Scientist: The target is a bacterial HigA family antidote protein: MEMYDPPSPGEFINTVYLEPAGLSYIDCAQSLGLPPSTLEQILDGSQSITPELAEKLSHGLGSSPESWLRMQEVYDAWQRRISVAGNVVK

The starting binder is an antibody Fv: VH: EVHLVESGGGLVQPGRSLRLSCAASGFTFSDYDMHWVRQAPGKGLEWVSDISRDGSSTGYADSVKGRFTVSRDNAKNSLYLQMNSLRGEDTAIYYCAKFDTFPDFDDDDDLNVWGQGTTVTVSS VL: DIQMTQSPILLSASVGDRVTITCRASQSIFRNANWYQQRTNGSPRLLIYAASQLESGVPSRFSGSGSGTDFTLTINSLQPDDEADYYCQQLLQLLPTTFGAGTRLEIK

This is the structural model for those sequences.
Amino acid sequence: MEMYDPPSPGEFINTVYLEPAGLSYIDCAQSLGLPPSTLEQILDGSQSITPELAEKLSHGLGSSPESWLRMQEVYDAWQRRISVAGNVVK
Amino acid sequence: EVHLVESGGGLVQPGRSLRLSCAASGFTFSDYDMHWVRQAPGKGLEWVSDISRDGSSTGYADSVKGRFTVSRDNAKNSLYLQMNSLRGEDTAIYYCAKFDTFPDFDDDDDLNVWGQGTTVTVSS
Amino acid sequence: DIQMTQSPILLSASVGDRVTITCRASQSIFRNANWYQQRTNGSPRLLIYAASQLESGVPSRFSGSGSGTDFTLTINSLQPDDEADYYCQQLLQLLPTTFGAGTRLEIK
Repeated sequence: MEMYDPPSPGEFINTVYLEPAGLSYIDCAQSLGLPPSTLEQILDGSQSITPELAEKLSHGLGSSPESWLRMQEVYDAWQRRISVAGNVVK
Repeated sequence: EVHLVESGGGLVQPGRSLRLSCAASGFTFSDYDMHWVRQAPGKGLEWVSDISRDGSSTGYADSVKGRFTVSRDNAKNSLYLQMNSLRGEDTAIYYCAKFDTFPDFDDDDDLNVWGQGTTVTVSS
Repeated sequence: DIQMTQSPILLSASVGDRVTITCRASQSIFRNANWYQQRTNGSPRLLIYAASQLESGVPSRFSGSGSGTDFTLTINSLQPDDEADYYCQQLLQLLPTTFGAGTRLEIK
């Protein structure tokens, strides 16, 4: 398996915004206009970045909505490659 | 072939303005974010500015914020840097560059393209 | 802003030597690190992307390693044409990219 391993959007948010600032996800969700449960799901990877979420992340954290969506796409493509490589072909 | 060619450099006095251009060829320019990077004489590489592929988002180094403006014209495959209120510390070779900030390990395309640079000298 | 602290600033070595250049990021950049070579009067040339992936056309004696904050470029059998300046770059998605201050490699 290749050692490439792009971060999920949740891993990026935690490492780049939350950890350096000592910021709780609850406070961050409030500033983003998101339910805390939604941000928690983004952070743990169970919620993919939708166009609506990309707009909110862009407004509150910066970058463009397209950049947030591109990060999700790269992560998803890598996860699919890992899943396919693990399958046995009959 | 893939090329980036910078132009518009020259000798200018402090406080004046200069506009750099970068002509792209050999790839679909509108698919990629673009960057300006500069290198002062005998110094290292310094990121200056970027612009998203559709031009909707821009970024600037603190040292140039408020003085420099990046723009692009996708119909002309061109990137621009408007440099106002130039200072001695802006003296450098200016490169335009394409970086792949969203790498895909299946892609065989050039991930990274740099121009040859254009020299800006700010001196009395 | 993510700082890239590159060392050493100057490296002197002989043909055939193994040399190592390091960069440390001020916070985790995952594997989002590139390495460049720049010869005198040349533009930067990409050697390594995604911390460890060799760019097409780059000799296999170049290698990269690391993740998180600590990254290394290694040249295993130094050749005369390797005399150049070397730079690391962080390009963590969505943030402004930054470069290390550079390492000048001189061949004795």

Where do they meet?

Colleague: All structures and binding outcomes here are computer predictions, not measurements. Numbering runs sequentially along each chain, and residues without VH or VL belong to the target.

VL CDR-L3 covers a largely hydrophobic helical patch including F12, V16, W68 and M71. CDR-L1 meets Y4, D5 and P7 in the N-terminal loop and the helix beyond. CDR-H3 lies along R70, V74, W78 and R81, while VH D33 and VH R53 form salt bridges with R70 and E66, respectively.

Scientist: Is VL Q93P an improvement over the starting design?

Colleague: Yes, a predicted improvement, so it carries forward. In CDR-L3, glutamine rests against M71, whereas proline only grazes F12 and M71, and VL R31 loses its packing on Y4. The contacts don't explain the gain, though proline may stiffen the loop in a useful shape.

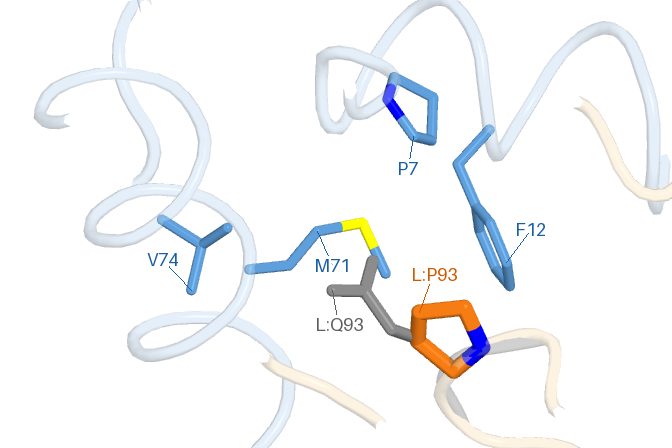
VL Q93P near target P7, F12, M71 and V74, with the old side chain gray, the new one orange and target residues blue. Throughout, dashed lines are the polar contacts of just the one model drawn; the text counts only contacts that most of the models share.

Scientist: Briefly: VH D104F and binding?

Colleague: The edit impairs predicted binding. This CDR-H3 aspartate just brushes R81, while phenylalanine lies against V74 and A77. Losing a negative charge near the arginine might matter, but the added hydrophobic contact leaves the decline without a clear explanation.

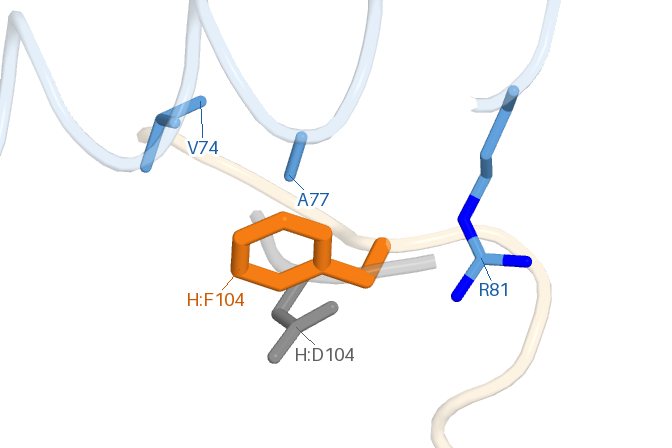
VH D104F with target V74, A77 and R81.

Scientist: True or false: with VH F105Y + VL L94F, the binder no longer binds as well as the best design so far.

Colleague: True, it is predicted to bind far less well. VL F94 keeps the leucine's partners, F12, S63, S67, W68 and M71. In CDR-H3, however, VH 105 leaves Y4, W78 and R81 for E2 and M3, giving up a backbone hydrogen bond to R81. The pose shifts, breaking the VH R53 salt bridge with E66 and parting VH F102 from V74. Neither edit can be blamed alone.

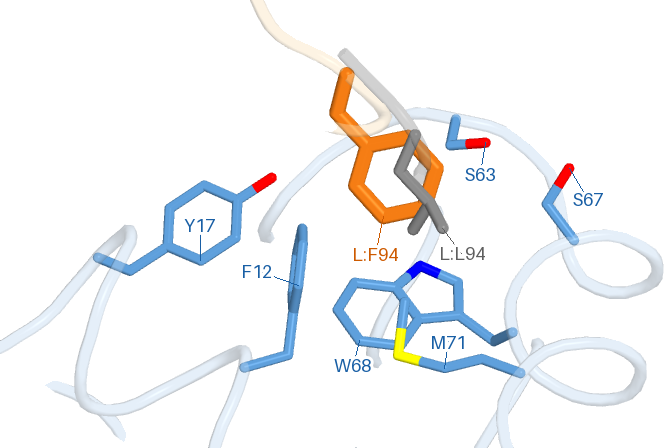
VL L94F with target F12, Y17, S63, S67, W68 and M71.

Scientist: Would you expect VH F105Y + VL N32F to destabilise the complex?

Colleague: No, predicted stability stays about the same. VH Y105 again moves to E2 and M3. In CDR-L1, asparagine hardly reaches P7, while the larger phenylalanine covers M3 and P7. The binder shifts, gaining contact from VL R31 to Y4 and VL L95 to V16 but losing the VH D33 salt bridge with R70. Gains and losses may cancel.

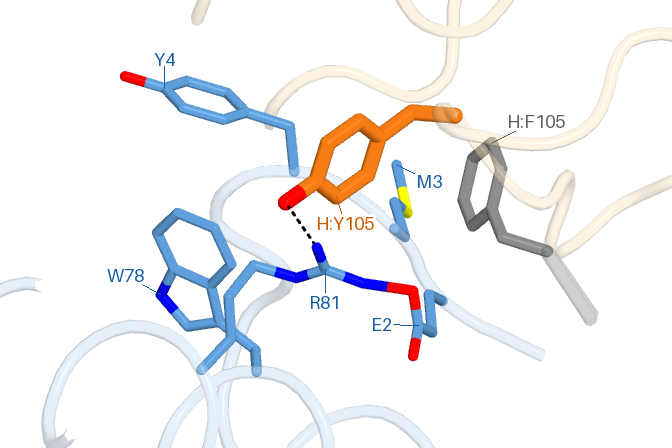
VH F105Y with target E2, M3, Y4, W78 and R81, the old binder laid onto the new pose.

Scientist: Is the interaction likely to be reinforced by VH D31E + VL L94R?

Colleague: No, it is predicted to be severely undermined, and the mutant cannot be placed reliably on the target. VH D31 in CDR-H1 has no steady contact to lose, whereas VL L94 sits among F12, W68 and M71. Burying a charge there is the likelier cause, although the pair doesn't prove it.

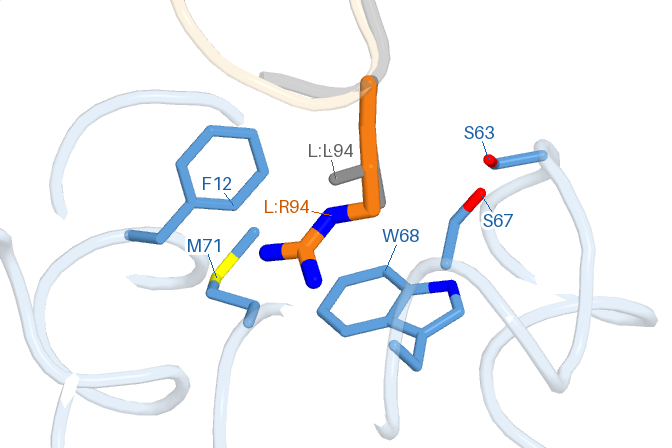
VL L94R with target F12, S63, S67, W68 and M71, the mutant laid onto the earlier pose.

Scientist: Does VL N32F + VL L94F improve on the best design so far?

Colleague: Yes, predicted binding improves, and both edits join VL Q93P. VL F32 extends over M3 and P7, and VL F94 occupies the leucine's pocket. As the pose shifts, VL R31 meets Y4, and VL L92 and VL L95 meet V16, while the VH D33 salt bridge goes. Fuller hydrophobic packing by VL may outweigh that loss. Each edit has already appeared with VH F105Y without a gain, so the combination seems to matter.

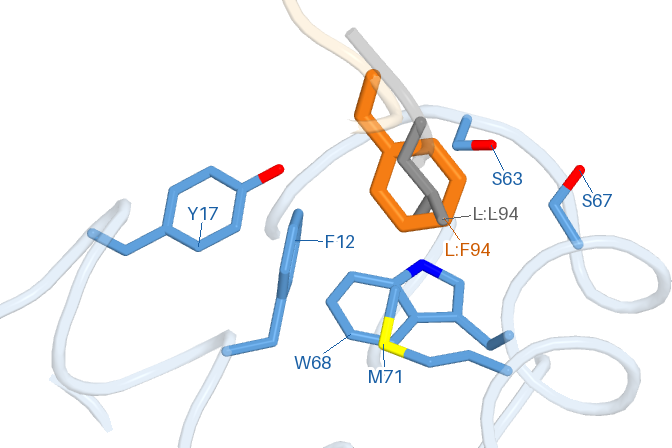
VL L94F with target F12, Y17, S63, S67, W68 and M71.

Scientist: What about VL R31T + VL L95Y and binding?

Colleague: They sharply impair predicted binding. The CDR-L1 arginine lies along Y4 and D5, while the short threonine offers a hydrogen bond to the Y4 backbone instead. VL Y95 still touches V16, but VL L92 no longer does. Lost reach over the target's loop or crowding in CDR-L3 could be responsible.

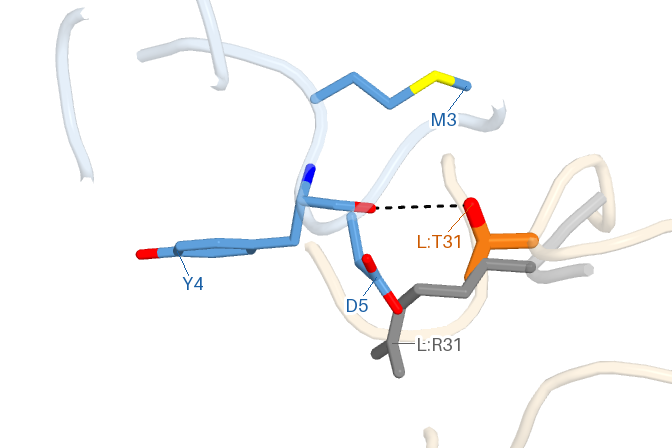
VL R31T with target M3, Y4 and D5.

Scientist: True or false: VH D104E + VL F94L binds less well than the best design so far.

Colleague: True, predicted binding is weaker. VH 104 trades M1 for E2, M3 and V74, adding a hydrogen bond to the M3 backbone, and VH F105 gains contacts too. But leucine at VL 94 lets go of S67 and M71, and VL L92 leaves F12 and V16. The extra CDR-H3 contacts apparently don't compensate for looser CDR-L3 packing.

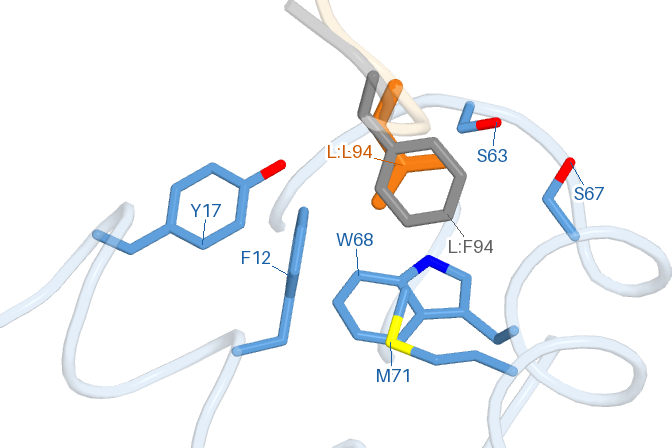
VL F94L with target F12, Y17, S63, S67, W68 and M71.

Scientist: Would you expect VH F99L to destabilise the complex?

Colleague: No, modelled stability is essentially unchanged, so the edit isn't kept. Neither side chain at this CDR-H3 position steadily touches the target, which probably explains the tolerance. A hydrogen bond appears between VL Q53 and the Y4 backbone, without evident benefit.

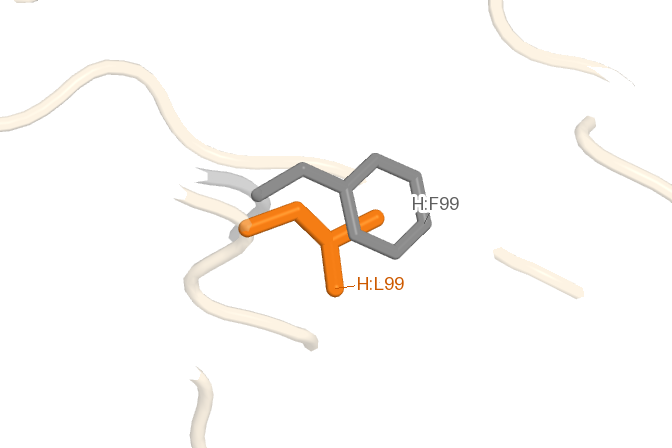
VH F99L, with no target residue close enough to draw.

Scientist: Is VL F32H likely to reinforce the interaction?

Colleague: No, it is predicted to weaken it greatly. Histidine keeps M3 but loses P7, and VL L92 loses V16. Proline rings pack well against aromatic faces, and the smaller, more polar histidine seems a poor substitute here. This single edit shows how much the current design depends on VL F32.

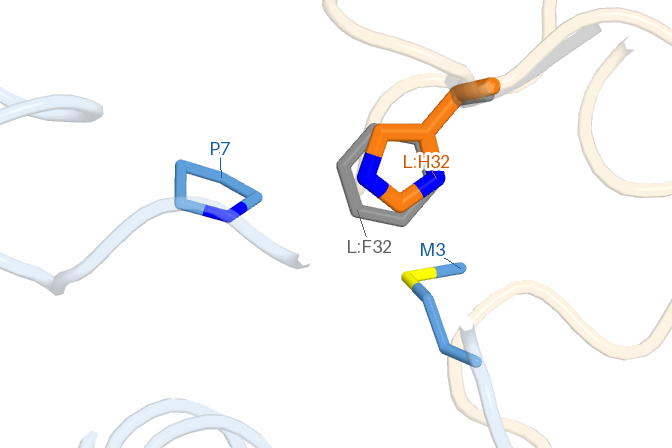
VL F32H with target M3 and P7.

Scientist: Is VH F105L an improvement over the best design so far?

Colleague: No, it's on par in predicted binding, and phenylalanine stays. Both side chains rest on M1 and E2. The target's N-terminal tip may be too flexible to distinguish a ring from a branched chain.

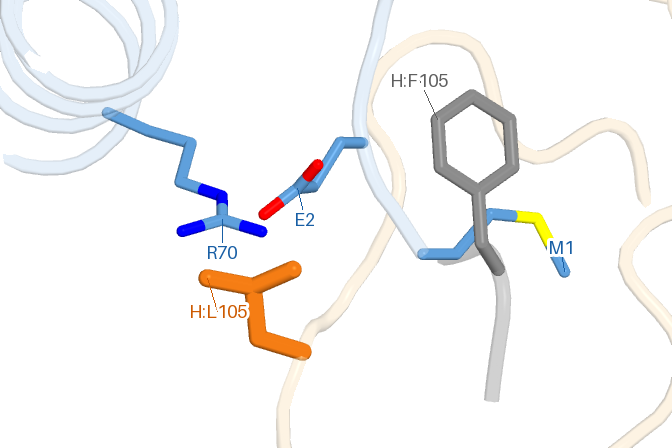
VH F105L with target M1, E2 and R70, the old binder laid onto the new pose.

Scientist: Briefly: VH F102Y + VH F105Y and binding?

Colleague: The pair improves predicted binding, and both carry forward. In CDR-H3, VH Y102 keeps R70 and V74 but loses M71. VH 105 goes from M1 and E2 to E2, Y4 and R81, with a backbone-to-backbone hydrogen bond to E2. VL L95 leaves V16.

Tyrosine offers a ring with a polar tip, which may suit these partly charged surroundings. Still, neither edit is isolated, and the earlier mutants containing VH F105Y bring no gain.

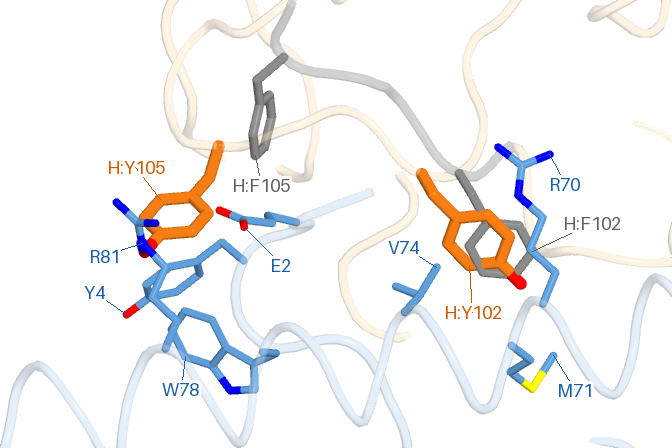
VH F102Y + VH F105Y with target E2, Y4, R70, M71, V74, W78 and R81.

Scientist: True or false: with VH D104F + VL F30L, binding falls below the best design so far.

Colleague: True, according to the prediction. Phenylalanine at VH 104 removes a like charge near E2 and settles on E66, S67 and R70, while VH Y102 leaves R70 for M3, P6 and P7. In CDR-L1, VL L30 keeps P7, F12 and T15 but misses E11. CDR-L3 also loses contacts with F12 and M71. Either the smaller side chain or the rearranged CDR-H3 could be costly.

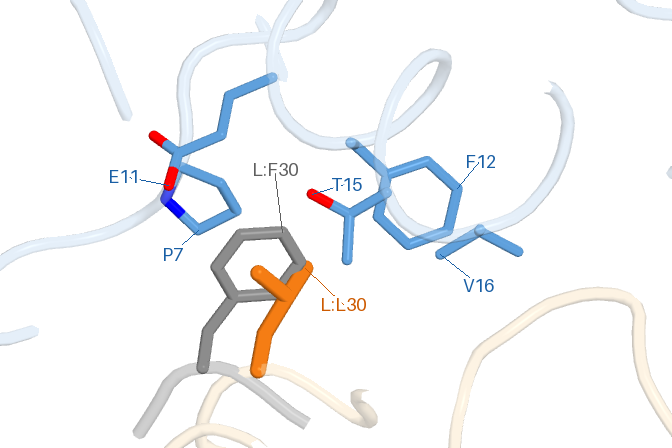
VL F30L with target P7, E11, F12, T15 and V16.

Scientist: Would you expect VH D104F + VL L92V to destabilise the complex?

Colleague: No, predicted stability holds about level, and neither edit is kept. VH F104 again removes the charge near E2, this time resting on M3. In CDR-L3, valine preserves the leucine's contact with F12, VL L95 regains V16, and VL P93 loses M71. VH F104 finds different partners in each mutant, suggesting that it has no well-fitting pocket.

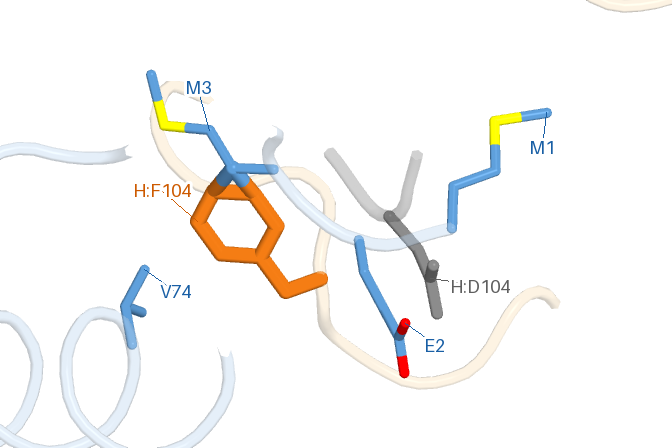
VH D104F with target M1, E2, M3 and V74.

Scientist: Is the interaction likely to be reinforced by VL F94L alone?

Colleague: No, it is predicted to be undermined. Leucine retains F12, S63, W68 and M71 but loses S67, and VL L92 comes off F12. This isolates the value of phenylalanine in this design, where the larger ring probably fills the pocket better and helps seat the loop.

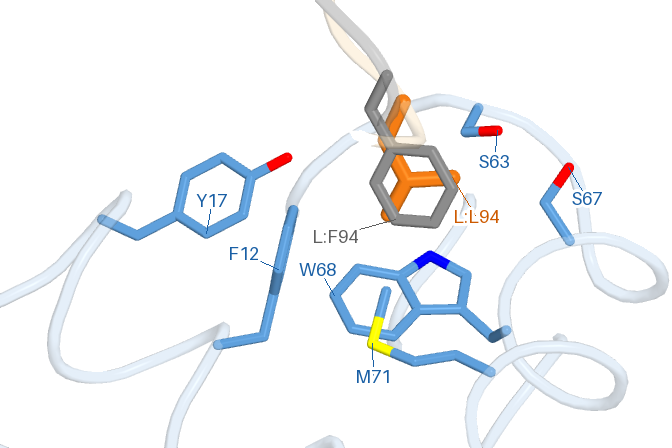
VL F94L with target F12, Y17, S63, S67, W68 and M71.

Scientist: Which design is best overall?

Colleague: The one with VH F102Y + VH F105Y + VL N32F + VL Q93P + VL L94F. It has a confidently modelled interface and far better predicted binding than the start.

Its sequence is: VH: EVHLVESGGGLVQPGRSLRLSCAASGFTFSDYDMHWVRQAPGKGLEWVSDISRDGSSTGYADSVKGRFTVSRDNAKNSLYLQMNSLRGEDTAIYYCAKFDTYPDYDDDDDLNVWGQGTTVTVSS VL: DIQMTQSPILLSASVGDRVTITCRASQSIFRFANWYQQRTNGSPRLLIYAASQLESGVPSRFSGSGSGTDFTLTINSLQPDDEADYYCQQLLPFLPTTFGAGTRLEIK

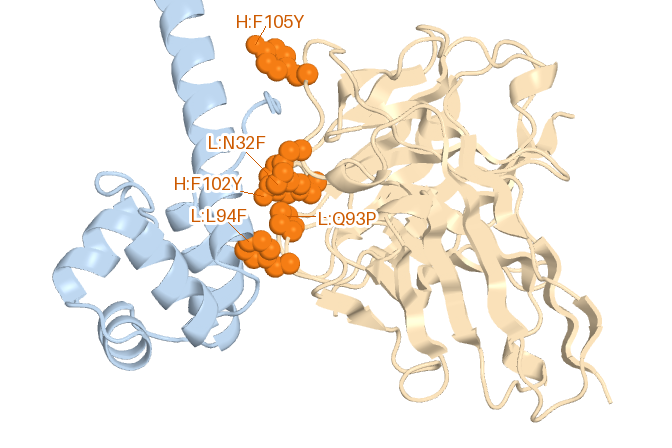
The final complex, with the target pale blue, the binder pale orange and side chains that differ from the start as orange spheres.

Scientist: So what does this target want from a binder?

Colleague: The predictions favor phenylalanine at VL 32, over M3 and P7, and at VL 94, among F12, W68 and M71, with proline beside it at VL 93. They favor tyrosines together at VH 102 and VH 105, spanning R70, V74, R81 and the N-terminal loop. VL F30 against F12 and VL R31 against Y4 look worth keeping, though the evidence comes from paired edits. Leucine at VH 99 is tolerated.

They argue against histidine at VL 32, and against leucine or, probably, a positive charge at VL 94. No mutant replacing VH D104 improves predicted binding, even with added contacts, so chasing contacts there looks less useful than preserving snug aromatic packing by VL.